Residue replacements in a nanobody against a Kaiserbacteria carrier domain-containing protein

Target sequence, from a carrier domain-containing protein of Candidatus Kaiserbacteria: MKKTIQQKVLDIIRDLSRSEKKLDDHTLLSVKYLDEGIIDSFTLVEMIATLEQRFGIKFSAGELTSQTFRTLAGVITIVEKNLAEQKK

Starting nanobody sequence: QVQLVESGGGLVQAGGSLRLSCAASGYTFDLDVMGWYRQAPGKERELVAGIDLEKDSTYYADSVKGRFTISRDNAKNTVYLQMNSLKPEDTAVYYCAAVRLYPGTQLYWGQGTQVTVSS

Co-folded model of the target and the binder:
């Protein structure tokens, strides 16, 4: 069975998160994960590195600083964009 | 910009100790977090230990609790990782990272320092 990019990202986040909050997928995608404590500042670095390794991508400085990067839905959009740009 | 330089890696026998240093230079005034991450061959990079530079709070991965200690020297913008009771499974390239969270995420990595623990 093949997981979607969204499922892969959510699985990574749930594995890395030390939060006791139990959010459904819809809510988890939409919240600002740093503000809600889903990912803390220590884990953010690990999250970025894990996403880059698992998807074979490199986030640009502009992507990391963007407001889009502040939600998991936004992160997924950036991952999808990066993967589409690798189609060569 | 921020530059990070790691030092202190090397070859050590199991049970031994090493102390890693990470010196930060450039615009370091408002960094939020510094930490140590490691990557063994064929494995993903993992968080080992971190320090929140404002709150002075620390984090350790379960695999290193009680053996590793993170500390800092604000006067030198330097973070240390004291590694005791080293095991072969601690063998990895150890990376220093620094993060500025606001207004947007700025992530800086060092070049890494090799730690090899022989049995």
């Amino acid at each position: 069975m093949k997981k979607t990019i969204q499922q892969k990202v959510l699985d990574i986040i749930r594995d890395l998160s030390r939060s006791e909050k139990k959010l459904d997928d819809h809510t988890l995608l939409s919240v600002k994960y740093l503000d809600e404590g889903i990912i803390d500042s220590f884990t953010l670095v690990e999250m970025i590195a894990t996403l880059e390794q698992r998807f074979g991508i490199k986030f640009s400085a502009g992507e990391l600083t963007s407001q889009t990067f502040r939600t998991l839905a936004g992160v997924i959009t950036i991952v999808e964009k990066n993967l589409a740009e690798q189609k060569k | 910009q921020v530059q990070l330089v790691e030092s202190g890696g090397g070859l050590v026998q199991a049970g031994g100790s090493l102390r890693l240093s990470c010196a930060a230079s450039g615009y370091t005034f408002d960094l939020d977090v510094m930490g140590w991450y490691r990557q063994a061959p064929g494995k993903e990079r993992e968080l080992v230990a971190g320090i929140d530079l404002e709150k002075d709070s620390t984090y350790y991965a379960d695999s290193v609790k009680g053996r590793f200690t993170i500390s800092r020297d604000n006067a030198k913008n330097t973070v240390y990782l004291q590694m005791n009771s080293l095991k072969p499974e601690d063998t990895a390239v150890y990376y220093c990272a620094a993060v500025r969270l606001y207004p947007g995420t700025q992530l800086y990595w060092g070049q890494g320092t090799q730690v090899t623990v022989s049995s």

The site was a mostly helical surface around target F42, V45, I48 and A49, bordered by polar residues. The binder's framework covered much of it: Y37 and W109 lay against target V45, L47 against F42 and E46, and R45 against A49. Binder Y37 also hydrogen-bonded to the target F42 backbone and Q39 to target Q53, while E44 formed a salt bridge with target R54. Among the binding loops, CDR1 and CDR2 met target F42, and CDR3 reached V45, I48, L64 and R70.

All structures and outcomes are computational predictions, and none was measured experimentally. Residues are numbered sequentially along each chain, not by an antibody scheme. Each trial was built on and compared with the incumbent, the best design up to that point.

Trial 1 made V99Y/L101F in CDR3, where V99 grazed target V45 and the L101 backbone hydrogen-bonded to target R70. The variant ranked lower. Y99 rested on V45, and F101 kept the backbone bond while adding contacts with target L34, S41 and L44. New hydrogen bonds formed to target S41 and D35, but the binder Y37 bond moved from the backbone of F42 to that of V45, Q39 lost its bond to Q53, and E44 no longer packed against R54. The two rings may have gained local contact at the expense of the framework's fit.

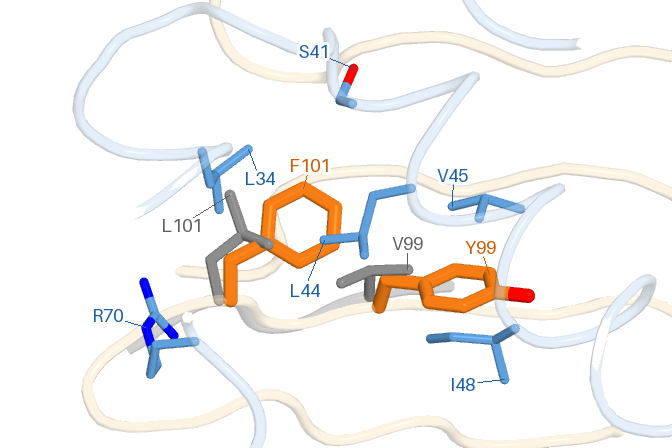
V99Y/L101F near target L34, S41, L44, V45, I48 and R70, with old side chains in gray, new ones in orange and target residues in blue. These views use one predicted model apiece and draw its polar contacts as dashes; the text goes by what most predictions agree on, which may be fewer bonds.

Trial 2 introduced G50V in CDR2, at a glycine in marginal contact with target F42. It ranked far lower, and the binder could no longer be placed reliably on the target. Glycine's lack of a side chain probably left room for the F42 ring or for the binder residues surrounding it.

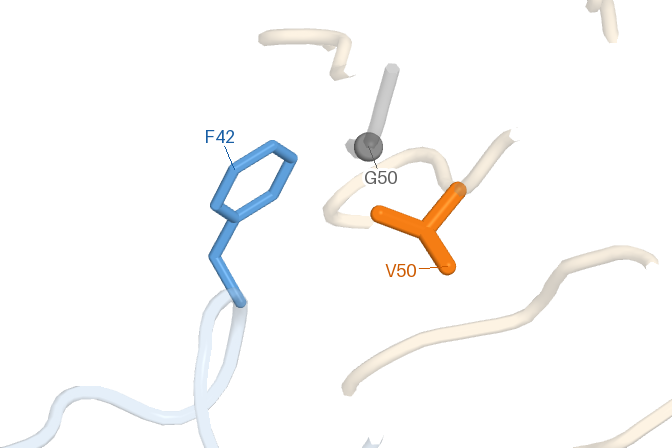
G50V beside target F42.

Trial 3 combined I51P/L101I, replacing a CDR2 residue that only brushed target F42 and the CDR3 leucine whose backbone bonded to target R70. This pair ranked far below the incumbent. No dependable complex emerged. Proline removes a backbone hydrogen-bond donor and could have distorted the strand entering CDR2, although its effect was not separated from that of L101I.

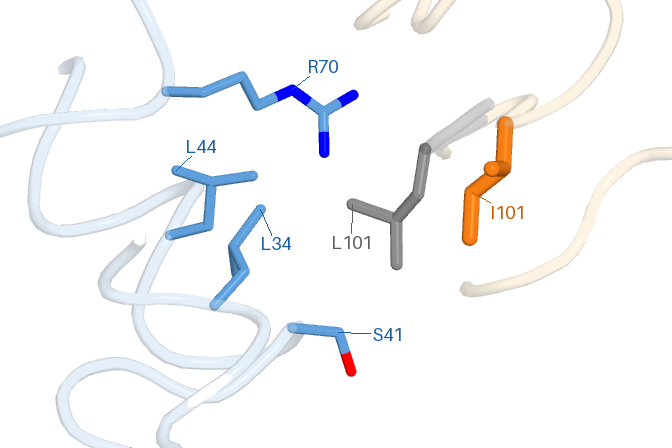
L101I overlaid on the earlier design's pose, with target L34, S41, L44 and R70.

In trial 4, Y102I/G104S changed two peripheral CDR3 residues: Y102 lightly touched target D35 and R70, and G104 did the same with T65 and R70. The ranking was far lower, with no trustworthy binding geometry. Since little direct contact was at stake, an altered loop shape is a plausible cause, as glycine allows bends that serine adopts less readily.

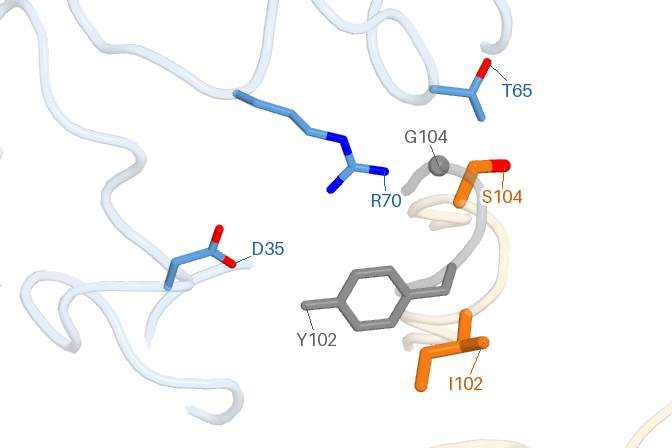
Y102I/G104S with target D35, T65 and R70.

Trial 5 tested D52V/L107F. Binder D52 sat at the edge of target F42, whereas L107 in CDR3 pressed against target V45 and I48. The variant ranked far lower, and its position on the target was uncertain. A rigid phenyl ring may have fitted poorly against the helix, but losing the charged aspartate from CDR2 could also have mattered.

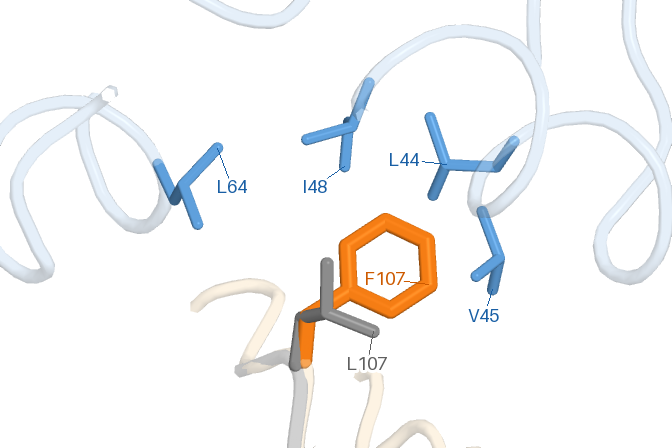
L107F superimposed on the earlier design's pose, with target L44, V45, I48 and L64.

Trial 6, A97R/L107M, changed the same leucine together with a CDR3 alanine that just reached target V45. The result was a far lower rank, without a reliable arrangement of the two proteins. A long, charged arginine would probably be hard to accommodate beside the hydrophobic center of the site, though the methionine may have contributed.

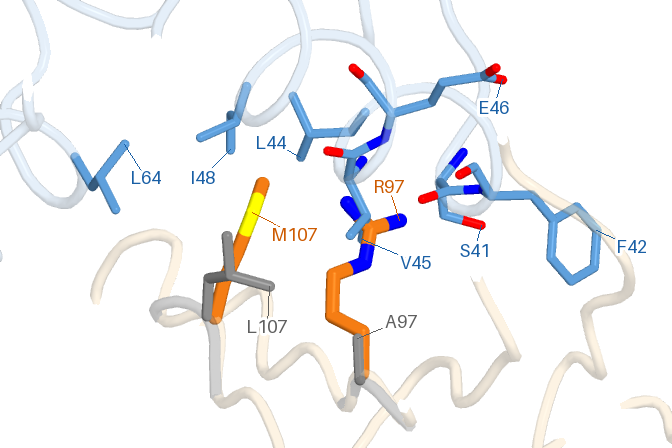
A97R/L107M placed on the earlier design's pose, with target residues including F42, V45, I48 and L64.

Trial 7 made L101F alone, at the residue whose backbone bonded to target R70. It ranked far lower, leaving the starting design as the incumbent. No contacts could be assigned with confidence. Phenylalanine was thus unfavorable by itself, despite the extra packing it had shown alongside V99Y, perhaps because the loop could not readily seat the larger ring.

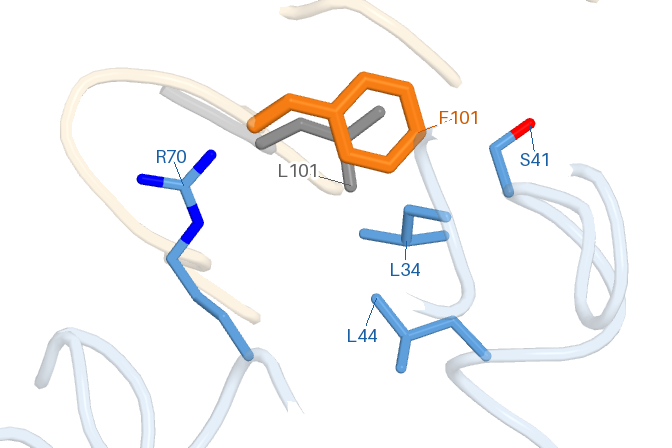
L101F with target L34, S41, L44 and R70.

Trial 8 introduced V99L/P103G in CDR3. Both original residues made only glancing contacts, V99 with target V45 and P103 with target Q67 and R70. The variant ranked higher and became the incumbent. L99 packed against target S41, L44 and V45, G103 grazed T65, and the bond from binder L101 to R70 disappeared. Leucine's extra reach probably filled space along the helix, and glycine may have relaxed the loop, but neither replacement was tested alone.

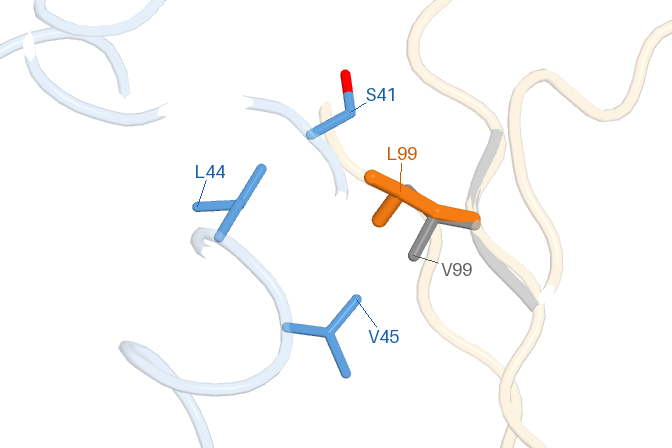
V99L with target S41, L44 and V45.

Trial 9 applied G50P/L107R to the glycine beside target F42 and the leucine covering target V45 and I48. It ranked far lower than the new incumbent. P50 lay against F42, and R107 contacted target L64 and formed a salt bridge with E52. However, the binder shifted, and its Y37 lost both the bond to the F42 backbone and its packing on V45 and E46. The new contacts apparently could not compensate for disturbing the center of the interface.

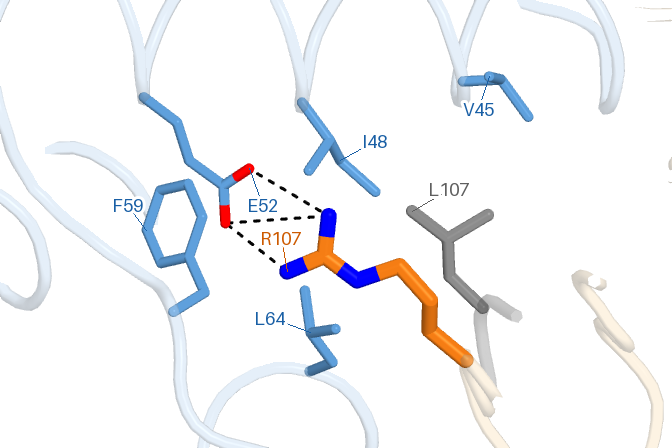
L107R with target V45, I48, E52, F59 and L64.

In trial 10, L99M replaced the leucine resting on target S41, L44 and V45. Methionine ranked lower. It reached the same residues, so the contacts alone did not explain the difference. Branched leucine may have matched the surface more closely, with less flexibility to lose on binding.

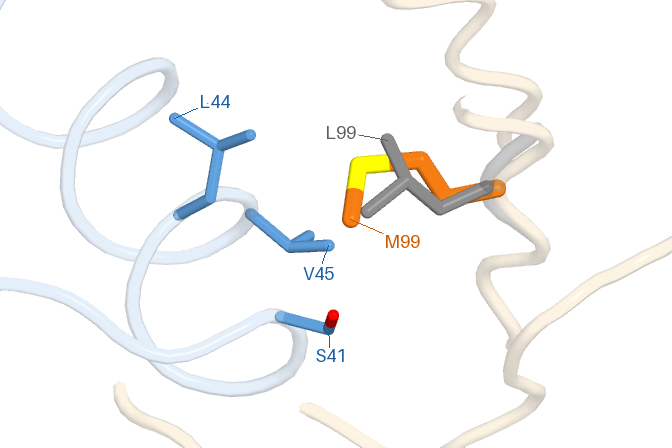
L99M with target S41, L44 and V45.

Trial 11 made T58I at a CDR2 position with no consistent target contact. The rank was essentially unchanged, and the incumbent was retained. I58 also stayed clear of the target, which may explain the tolerance, although binder V33 lost a contact it had been making with target S41.

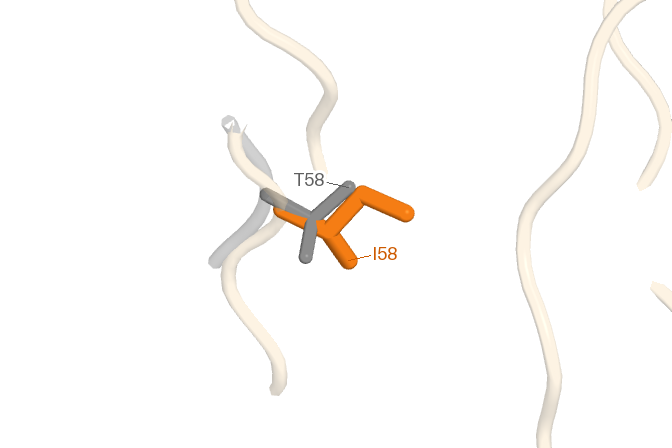
T58I, with no target residue near enough to draw.

Trial 12 tested L53F, at another CDR2 residue that did not regularly meet the target. It ranked about level with the incumbent and was not kept. The ring found no steady partner, so its added bulk presumably offered little. Elsewhere, binder D52 gained contact with target F42, and the binder R45 backbone lost a hydrogen bond to target Q53.

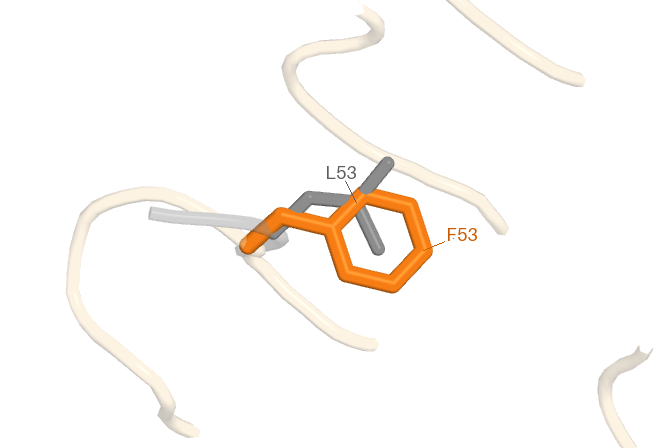
L53F, with no target residue within drawing range.

Trial 13 paired replacements in CDR2 and CDR3, E54I/Y102R, at positions that had no stable target contact in the incumbent. The pair ranked higher and was carried forward. Neither new residue engaged the target consistently, and the bond from the binder R45 backbone to target Q53 was lost, so the contacts did not account for the gain. Both replacements made the binder's net charge more positive, but an electrostatic benefit is only a conjecture.

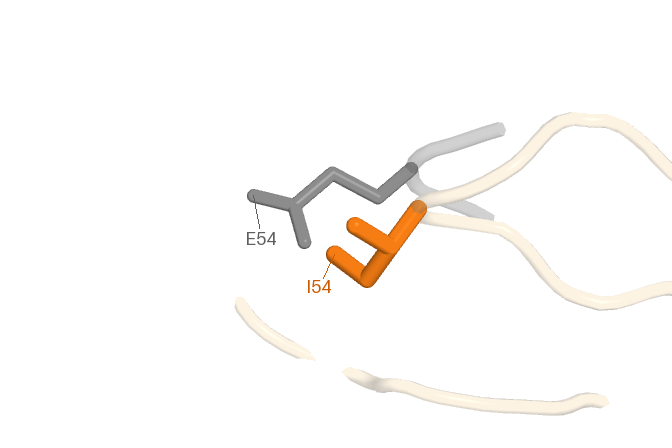
E54I, with no target residue close enough to show.

Trial 14 made I51V/Y59W in CDR2. I51 skimmed target F42, while Y59 lay against target R18 and F42 and hydrogen-bonded to R18. A lower rank followed. V51 remained marginal, and W59 kept the packing but not the hydrogen bond. This suggests a role for the tyrosine hydroxyl, although an effect of shortening I51 could not be excluded.

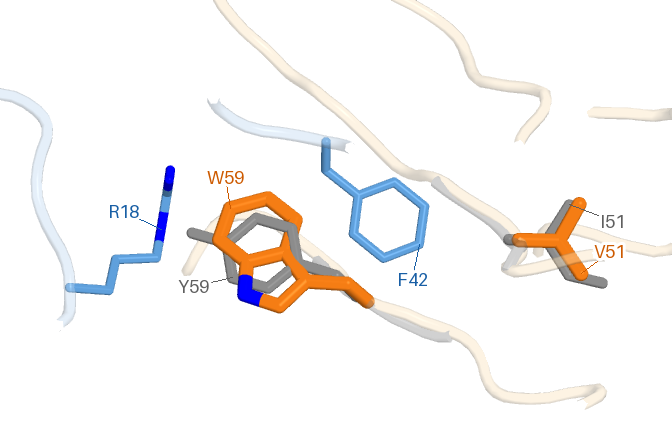
I51V/Y59W with target R18 and F42.

Trial 15 tested L101I alone, at a leucine that now packed against target L34. The variant ranked lower. I101 made only faint contact with L34 and S41, probably because branching nearer the backbone changed how the side chain reached the surface. Together with L101F, this suggested that the position required leucine's shape as well as its hydrophobicity.

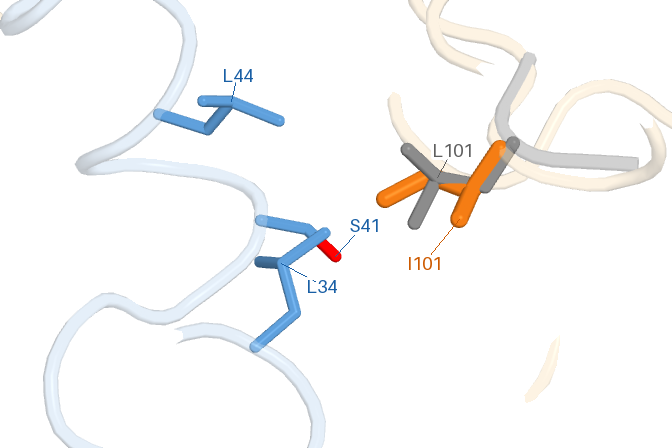
L101I with target L34, S41 and L44.

In trial 16, T105L replaced a CDR3 threonine that rested against target L64 and shared a backbone-to-backbone hydrogen bond with it. This design ranked below the incumbent. L105 spread across target L44, L64 and F69, but the backbone bond was gone. The larger side chain may have held the two main chains apart.

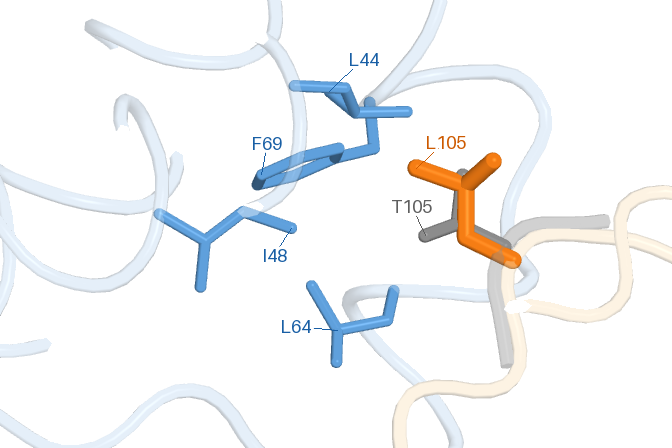
T105L with target L44, I48, L64 and F69.

Trial 17, I51M/T105S, changed that L64-bonded threonine along with the isoleucine at the fringe of target F42. It ranked far lower. The contacts gave no clear reason: S105 kept both interactions with L64, M51 still only brushed F42, and binder R45 regained its backbone bond to target Q53. Threonine's methyl group may have steadied CDR3, or methionine may have disturbed packing within the nanobody.

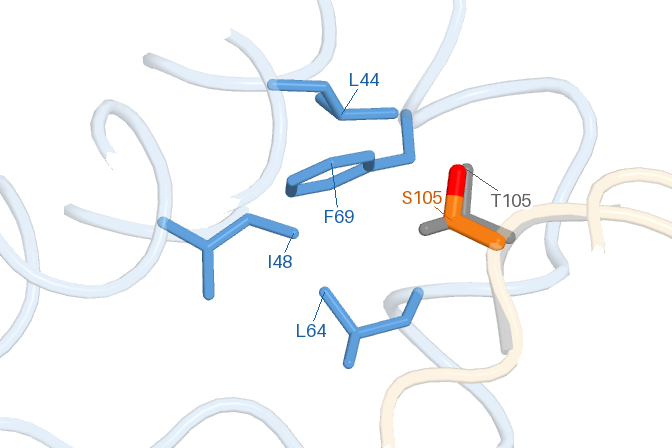
T105S with target L44, I48, L64 and F69.

Trial 18 introduced V33M in CDR1, where valine contacted target S41 and F42. The variant ranked higher and became the incumbent. M33 kept both contacts and extended to target V45, while binder L47 gained packing against target E46. The longer, flexible side chain probably filled space over the helix without displacing its neighbors.

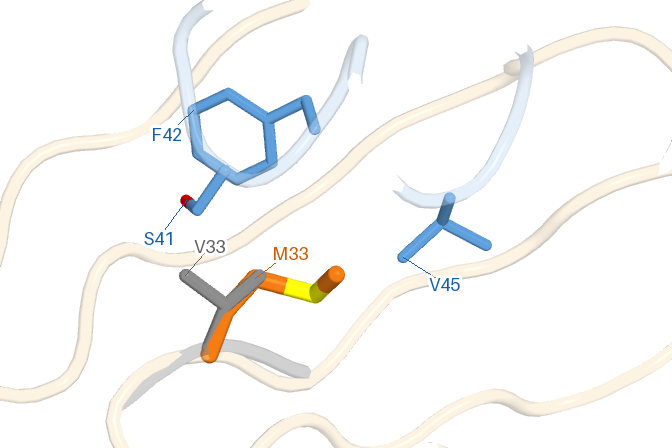
V33M with target S41, F42 and V45.

The best design overall carried V33M/E54I/V99L/Y102R/P103G. It ranked far higher than the starting nanobody, and its interface was predicted with confidence.

Final sequence: QVQLVESGGGLVQAGGSLRLSCAASGYTFDLDMMGWYRQAPGKERELVAGIDLIKDSTYYADSVKGRFTISRDNAKNTVYLQMNSLKPEDTAVYYCAALRLRGGTQLYWGQGTQVTVSS

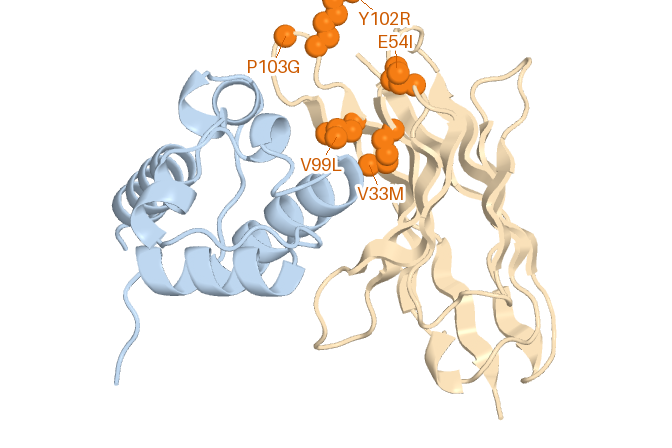
The whole final complex, with the target in pale blue, the binder in pale orange and side chains that differ from the start as orange spheres.

Against this target, the predictions favored close hydrophobic coverage of the helix from S41 to A49, using aliphatic side chains of suitable reach. On the binder, this meant methionine at 33 over target S41, F42 and V45, leucine at 99 over S41, L44 and V45, and leucine at 107 over V45 and I48, with leucine at 101 reaching nearby L34. Single replacements supported the choices at 33, 99 and 101, whereas 107 was changed only in pairs. Framework Y37, R45, L47 and W109 completed this surface and were never varied. Around it, the favored design kept polar links from binder Y37 to the target F42 backbone, Q39 and the K43 backbone to Q53, E44 to R54, Y59 to R18, and the T105 backbone to L64.

The predictions also favored keeping glycine at binder position 50 and avoiding phenylalanine or isoleucine at 101, methionine at 99 and leucine at 105. Less directly, they argued against proline at 51 and bulky or charged residues at 97 and 107. Added contact was favored when the surrounding fit survived, and variants that gained it while giving up the hydrogen bond to the backbone of target F42 or L64 ranked lower.